# Reading an antibody interface with recombination endonuclease VII

The target is an archaeal protein annotated as recombination endonuclease VII, and the sequence used here may be just one domain of it.

Target sequence: MVTRRKYNKEASQKYYQEHKEERKDYSRKWRKEYNKKYPEKQKQSSKNYRKNNKEKIRDHLLKRRFGITLEEYNQILENQNYCCKICERHESKFKISLAVDHDHETGKIRGLLCSKCNTTLGWYEIYKNRFDKHIKRE

The binder is an antibody Fv, which starts as: VH: DVQLQESGPSLVKPSQTLSLTCSVTGDSVNSSRSSWIRKFPGNRLEYMGYVLNVGVINYNPSLKSRISITRDTSKNQYYLDLNSVTTEDTATYYCANGELDYWGQGTLVTVSA VL: DIVLTQSPATLSVTPGNSVSLSCRASQSISEYLHWYQQKSHESPRLLIKYASESMSGIPSRFSGSGSGTDFTLSINSVETEDFGMYFCQQNKKSIATFGGGTKLEIK

Modelled complex:
Amino acid sequence: MVTRRKYNKEASQKYYQEHKEERKDYSRKWRKEYNKKYPEKQKQSSKNYRKNNKEKIRDHLLKRRFGITLEEYNQILENQNYCCKICERHESKFKISLAVDHDHETGKIRGLLCSKCNTTLGWYEIYKNRFDKHIKRE
Amino acid sequence: DVQLQESGPSLVKPSQTLSLTCSVTGDSVNSSRSSWIRKFPGNRLEYMGYVLNVGVINYNPSLKSRISITRDTSKNQYYLDLNSVTTEDTATYYCANGELDYWGQGTLVTVSA
Amino acid sequence: DIVLTQSPATLSVTPGNSVSLSCRASQSISEYLHWYQQKSHESPRLLIKYASESMSGIPSRFSGSGSGTDFTLSINSVETEDFGMYFCQQNKKSIATFGGGTKLEIK
């Protein structure tokens, strides 16, 4: 067994490699102890990160697809009293955010709709003439 | 294709209100965003503000107390009013649509006594 | 306010040579940087949106790159019709701002 430590590059590298896992284990233990001691801080930090990232993703999608920012989306929502523009139910009645509705030919935004109204409008725009014909049947 | 044309006075006296009209032609008159931009002598561009077709209006904070942007969808027009002008408001005024992909040809407005 | 600083203010080039125009933002604007060309007696023309996306009909010699705070418009083999003013514009926020411009002129 060699107990003497040498001051050369090879010996220094060997020592580092032999203790690498010990350093990893110490870091993991410190992280666990910190998380146990400050659970509220970890919870709040993770919540803030997810919220900010979600908003950045939404802002990006709105800009690329519809040419509006998340801030502008929220202003449209406020102008609709936080309700679907068609059914007028408040956004709190729904699990997901109101969708941006736009005219596919012109790109003009028509408002914010709940999922059901958005889908129903899509069907209506495709099948309007067929629905009208069926209703008028005698 | 969209075409935009600014119209209004070419000369305005200090302290008066500068009023311009943007007339929009083409099928994309229903574009969501209608903007006003001005270019000062010396080639500095300033974004003045906009209106969305769904009623959202925002102004450059530097102009907030003096600027008004409105629209008349039945005429396919939108308007700029800039109150209490000074000689520093001398510029070429442009209207623009969308993500500033369509611009009018611009109109020079001179503010002098 | 987000300040965009363009450099150089004037760029003299012999047709056929390649150039790069710089735009630097005072804070990160991610990819929300757009490039415009304005020739004498014309309105601004959008060349590149979102830092690197060329508009339809723009010659392939124009390209954009960058993200965050540092952006570049490159023109390979400058042609005589390319001379004029070039502006960058950011719309990370709903009230856009413009750079001071770079004048591209014949050497």

The site includes a largely basic helical stretch (H60, K63, R64), a turn through G67 and T69, and a helix bearing E72, Q75 and I76. Alongside lie a loop and strand running from T106 to G111.

Target residues carry no prefix, while the binder's heavy and light chains are marked H: and L:. Numbering is sequential along each chain and follows no antibody scheme. Nothing here is measured at the bench: every structure and every change in binding is a computed prediction. Each variant is made from, and compared with, the best design so far, called the incumbent.

## H:S32N and L:Y32F

With a mutation in each chain's first CDR, how does the binder compare with the starting design? It is predicted to bind better, and becomes the incumbent.

H:S32 rests against I109 and hydrogen-bonds to its backbone. The longer asparagine keeps those contacts, adds a bond to the G107 backbone and lies against K108, which H:N30 lets go. In the light chain, removing the tyrosine hydroxyl costs a hydrogen bond to H60, but the ring now meets H60 and R64 as well as K63. Either mutation, or both, could account for the gain.

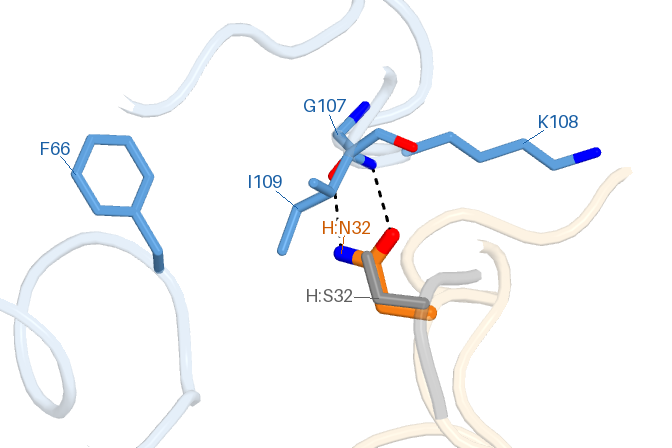
H:S32N beside F66, G107, K108 and I109, with the old side chain in gray, the new one in orange and target residues in blue. Each close-up shows one of several predicted models, with close polar atoms joined by dashes; a bond that most other predictions lack is treated as absent in the text.

## L:K93E

Suppose we reverse a charge in CDR-L3 with L:K93E. Is binding predicted to drop? Yes, steeply.

L:K93 only grazes T69, yet the glutamate variant cannot be placed reliably on the target. So faint a contact does not explain the loss.

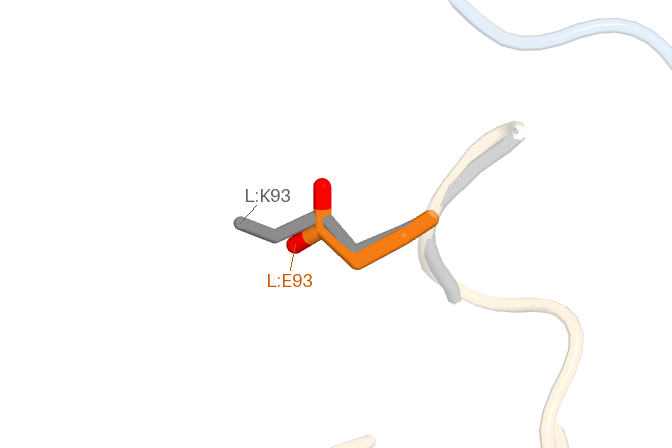
L:K93E laid onto the incumbent's pose, with no target residue near enough to draw.

## H:L52N

Is the H:L52N variant a stronger binder? No, it is predicted to be far weaker.

This CDR-H2 leucine lies against E72, and with asparagine no dependable complex emerges. Glutamate has a nonpolar stem beneath its charge, so a leucine may suit that surface better than a polar amide of similar size.

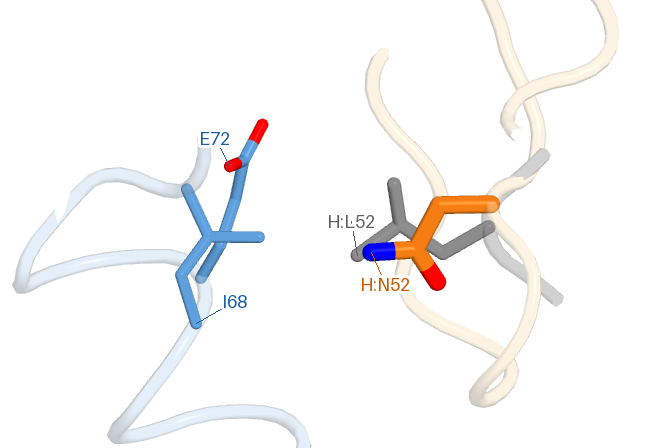
H:L52N laid onto the incumbent's pose, near I68 and E72.

## L:F32L

In which direction does L:F32L push binding? Hardly anywhere: the prediction stays about level, and the incumbent keeps its phenylalanine.

Leucine preserves the ring's contacts with H60 and K63 but loses R64, while L:N91 settles against K63. An aromatic ring therefore seems dispensable at this CDR-L1 position.

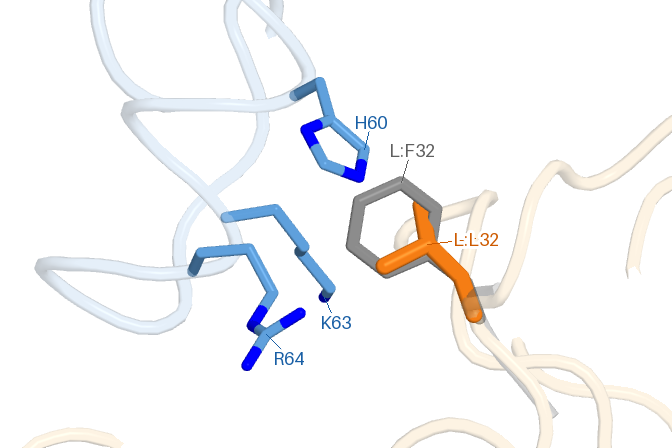
L:F32L with H60, K63 and R64, the earlier binder laid onto the variant's pose.

## H:L52I and L:F32S

Do H:L52I and L:F32S together affect binding? They seem to: predicted binding weakens greatly.

In the incumbent, H:L52 meets E72 and L:F32 covers H60, K63 and R64; the variant has no trustworthy pose. Isoleucine moves a branch next to the backbone, and serine removes most of a nonpolar surface. Both are plausible costs, and we cannot separate them.

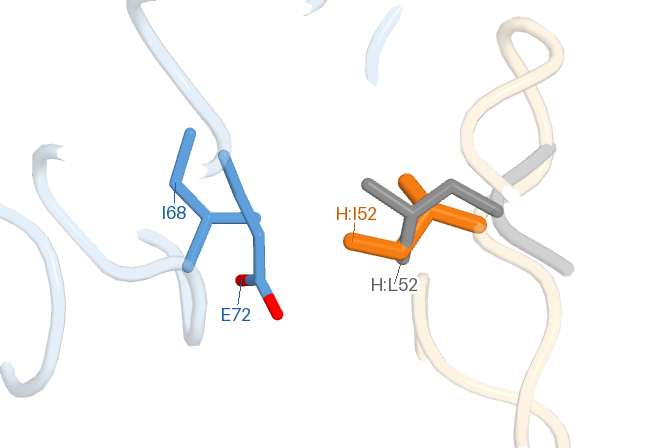
H:L52I beside I68 and E72.

## L:K92D

After the CDR-L3 charge reversal L:K92D, where does binding stand? It is predicted to be stronger, and this variant takes over as the incumbent.

L:K92 hydrogen-bonds to K63 through its own backbone. Aspartate retains that bond and adds a salt bridge to K63, while L:S94 gains a hydrogen bond to T69. The new carboxylate does sit near the like charge of D59, but pairing with K63 apparently outweighs the repulsion. Compare L:K93E next door: the value of an acid seems to depend on its exact position.

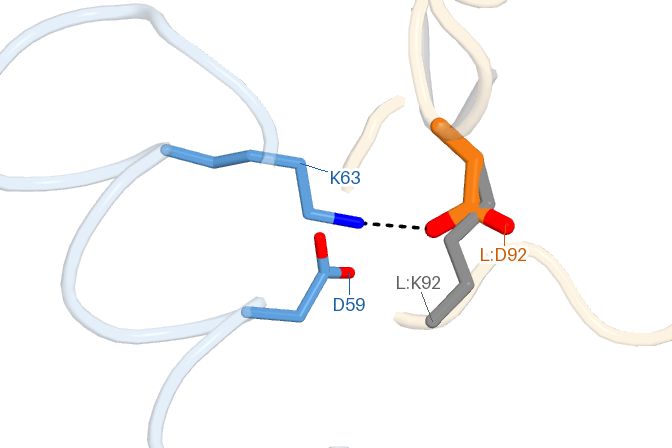
L:K92D with D59 and K63.

## H:V54L

Assume we lengthen a CDR-H2 side chain with H:V54L. Does predicted binding fall? Yes, a long way.

H:V54 nestles among I76, I109 and R110, where the helix meets the loop and strand. With leucine, the binder's placement becomes uncertain. Both residues are hydrophobic, so the likely trouble is fit, with little room for an extra carbon or different branching.

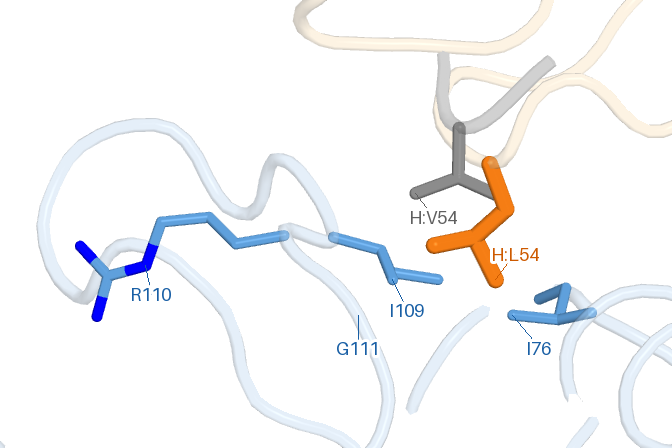
H:V54L laid onto the incumbent's pose, among I76, I109, R110 and G111.

## H:L52Y

Does H:L52Y make a stronger binder than the incumbent? No, a much weaker one is predicted.

Tyrosine replaces the leucine beside E72, and no convincing arrangement results. Crowding is a reasonable guess. Since a small amide and a large ring both fare badly, this position probably depends on leucine's shape as well as its nonpolar character.

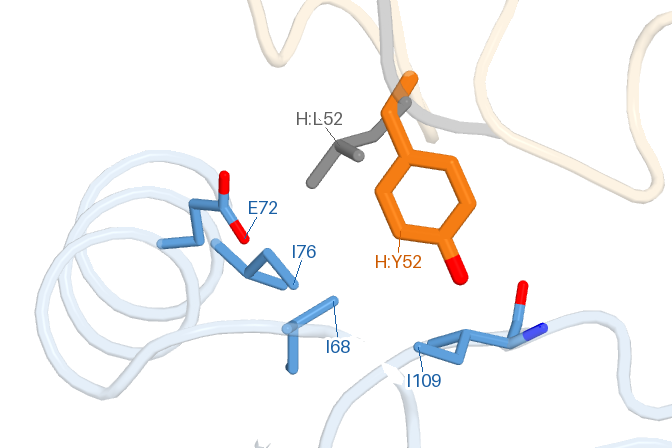
H:L52Y laid onto the incumbent's pose, with I68, E72, I76 and I109.

## H:N32Y

Which way does H:N32Y move binding? Sharply downward, in the prediction.

H:N32 bonds to the backbone of G107 and I109 and lies along K108 and I109, whereas tyrosine merely brushes T106. The pose shifts: H:V56 picks up E72, but the hydrogen bonds from H:N58 to Q75 and from L:S94 to T69 disappear. The ring seems too large to take the amide's place against this loop.

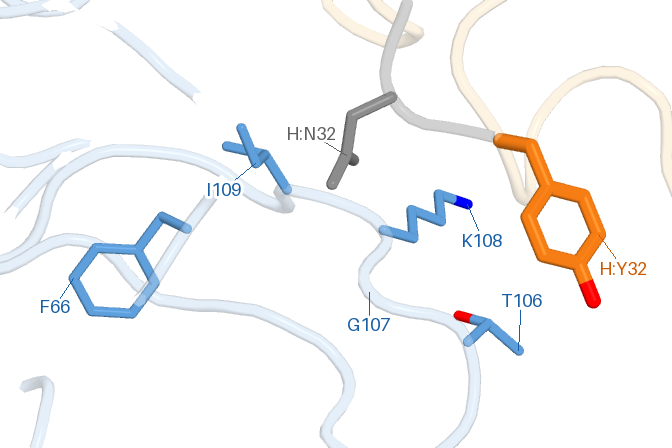
H:N32Y with F66 and the loop from T106 to I109.

## H:V56T and L:N91Q

Does pairing H:V56T with L:N91Q make a difference? It appears so: computed binding weakens.

In CDR-H2, H:V56 touches Q75 and I76, but threonine, with a hydroxyl in place of a methyl, keeps only Q75. Position L:91 skims K63 with either amide, and L:S94 loses its bond to T69. The missing hydrophobic contact with I76 is a natural suspect, though neither mutation is tested alone.

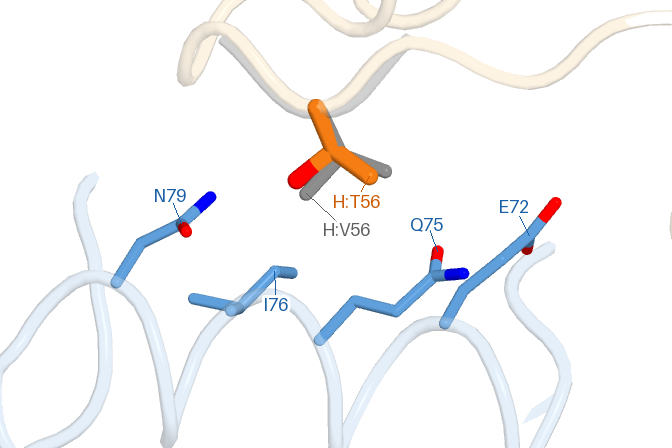
H:V56T with E72, Q75, I76 and N79.

## H:E99Q

Following H:E99Q in CDR-H3, how does the binder fare? It is expected to bind better, and the mutation joins the incumbent.

H:E99 makes only glancing contact with K63 and G67. Glutamine, almost the same size, forms a hydrogen bond to the G67 backbone. Its amide can donate a hydrogen to a backbone carbonyl, as a carboxylate cannot, which may explain the improvement. The charge given up was making no salt bridge to the target.

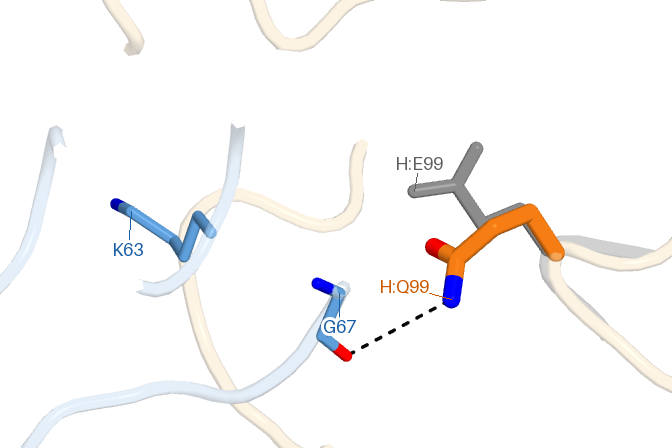
H:E99Q with K63 and G67.

## H:V56Y

If we introduce H:V56Y, is binding expected to drop below the incumbent's? Yes, it is predicted to drop.

Tyrosine keeps valine's contact with Q75 and loses I76, just as threonine does. Hydrogen bonds also vanish between H:N58 and Q75, and from L:S94 to T69 and E72. The extra bulk may unseat the binder along this helix.

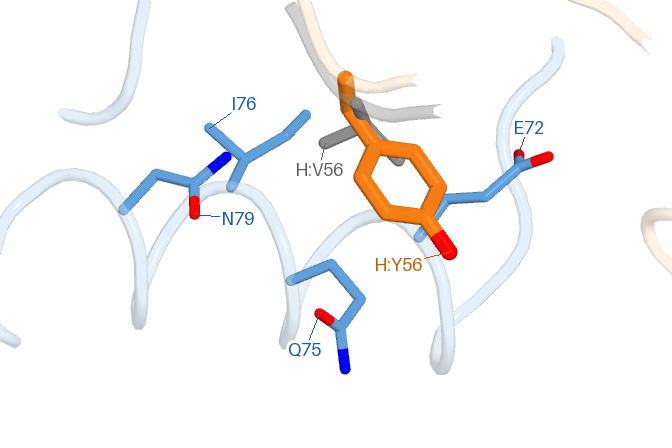
H:V56Y with E72, Q75, I76 and N79.

## H:V56S and L:F32I

Is a variant carrying H:V56S and L:F32I any stronger? No, its modelled binding is far weaker.

The mutations replace the valine against Q75 and I76 and the ring against H60, K63 and R64, leaving no reliable pose to inspect. Serine may be too small and polar to cover I76, and isoleucine need not fit where leucine does. Their shares of the loss are unknown.

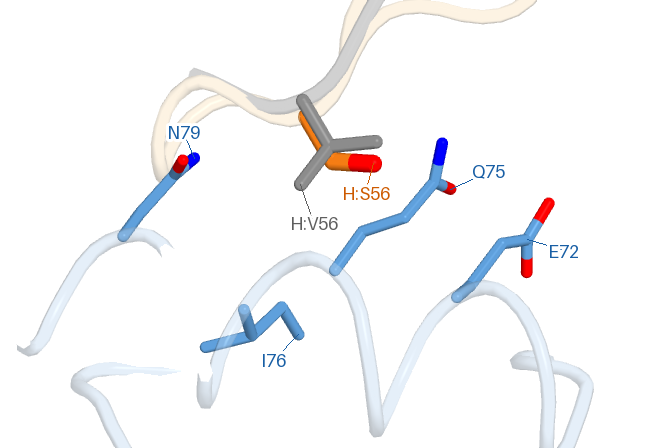
H:V56S laid onto the incumbent's pose, with E72, Q75, I76 and N79.

## H:N32Y and H:Q99N

Where do H:N32Y and H:Q99N take predicted binding? Far below the incumbent's.

This time tyrosine rests on T106 and bonds to its backbone, but it again forfeits the hold on G107, K108 and I109. H:N99, one carbon shorter than glutamine, loses the G67 bond and finds no lasting partner on the target, while H:N58 releases Q75. H:N32Y is already very costly alone, so we cannot tell what the shortening adds.

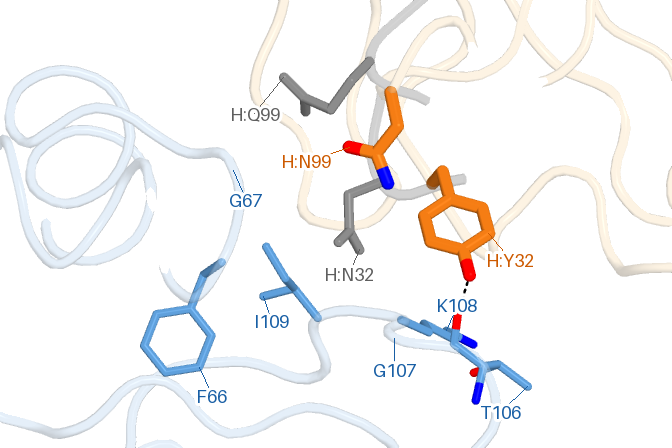
H:N32Y and H:Q99N with F66, G67 and the loop from T106 to I109.

## H:Y50S and L:F32Y

Does binding respond to H:Y50S combined with L:F32Y? It seems to, with weaker binding predicted.

H:Y50 in CDR-H2 both leans on E72 and hydrogen-bonds to it, while serine makes no consistent contact. The restored L:Y32 bonds to H60 and touches K63, giving up phenylalanine's broader coverage. Elsewhere, H:N58 switches its hydrogen bond from Q75 to E72, L:S94 switches from E72 to E71, and L:E31 loses its bond to H60. The new bonds apparently fail to compensate, though either mutation could be responsible.

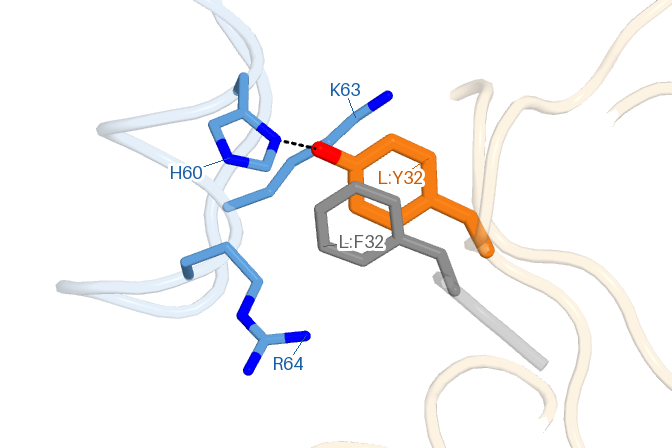
L:F32Y with H60, K63 and R64.

## What this target asks of a binder

The best design overall carries H:S32N, H:E99Q, L:Y32F and L:K92D. It is predicted to bind far better than the start, and its interface is modelled with confidence.

Final sequence: VH: DVQLQESGPSLVKPSQTLSLTCSVTGDSVNSNRSSWIRKFPGNRLEYMGYVLNVGVINYNPSLKSRISITRDTSKNQYYLDLNSVTTEDTATYYCANGQLDYWGQGTLVTVSA VL: DIVLTQSPATLSVTPGNSVSLSCRASQSISEFLHWYQQKSHESPRLLIKYASESMSGIPSRFSGSGSGTDFTLSINSVETEDFGMYFCQQNDKSIATFGGGTKLEIK

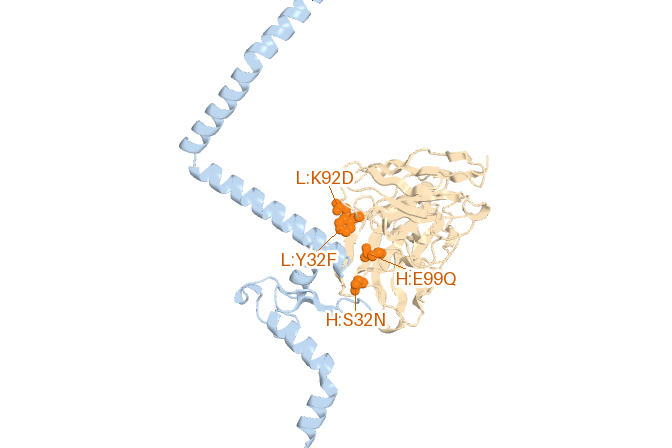
The final complex, with the target in pale blue, the binder in pale orange and side chains that differ from the start as orange spheres.

The predictions favor amides that reach exposed target backbone: glutamine at H:99 for G67, and asparagine at H:32 for G107 and I109, although the latter's gain comes paired with L:Y32F. H:R33 and H:N53 also bond to the backbone at G67 and I109, respectively.

Around E72, Q75 and I76, they favor the original compact hydrophobic residues H:L52, H:V54 and H:V56. Polar partners surround these, with H:R33, H:Y50 and L:S94 engaging E72 and H:N58 engaging Q75. On the basic stretch, they favor phenylalanine or leucine at L:32, flanked by well-placed acids: L:D92 for K63, and L:E31 and L:E53 for R64.

The changes to avoid, on these predictions, are extra bulk at H:32, H:52, H:54 or H:56, asparagine at H:52 and glutamate at L:93. Small polar residues at H:50 and H:56 also look unfavorable, though that evidence comes only from paired mutations.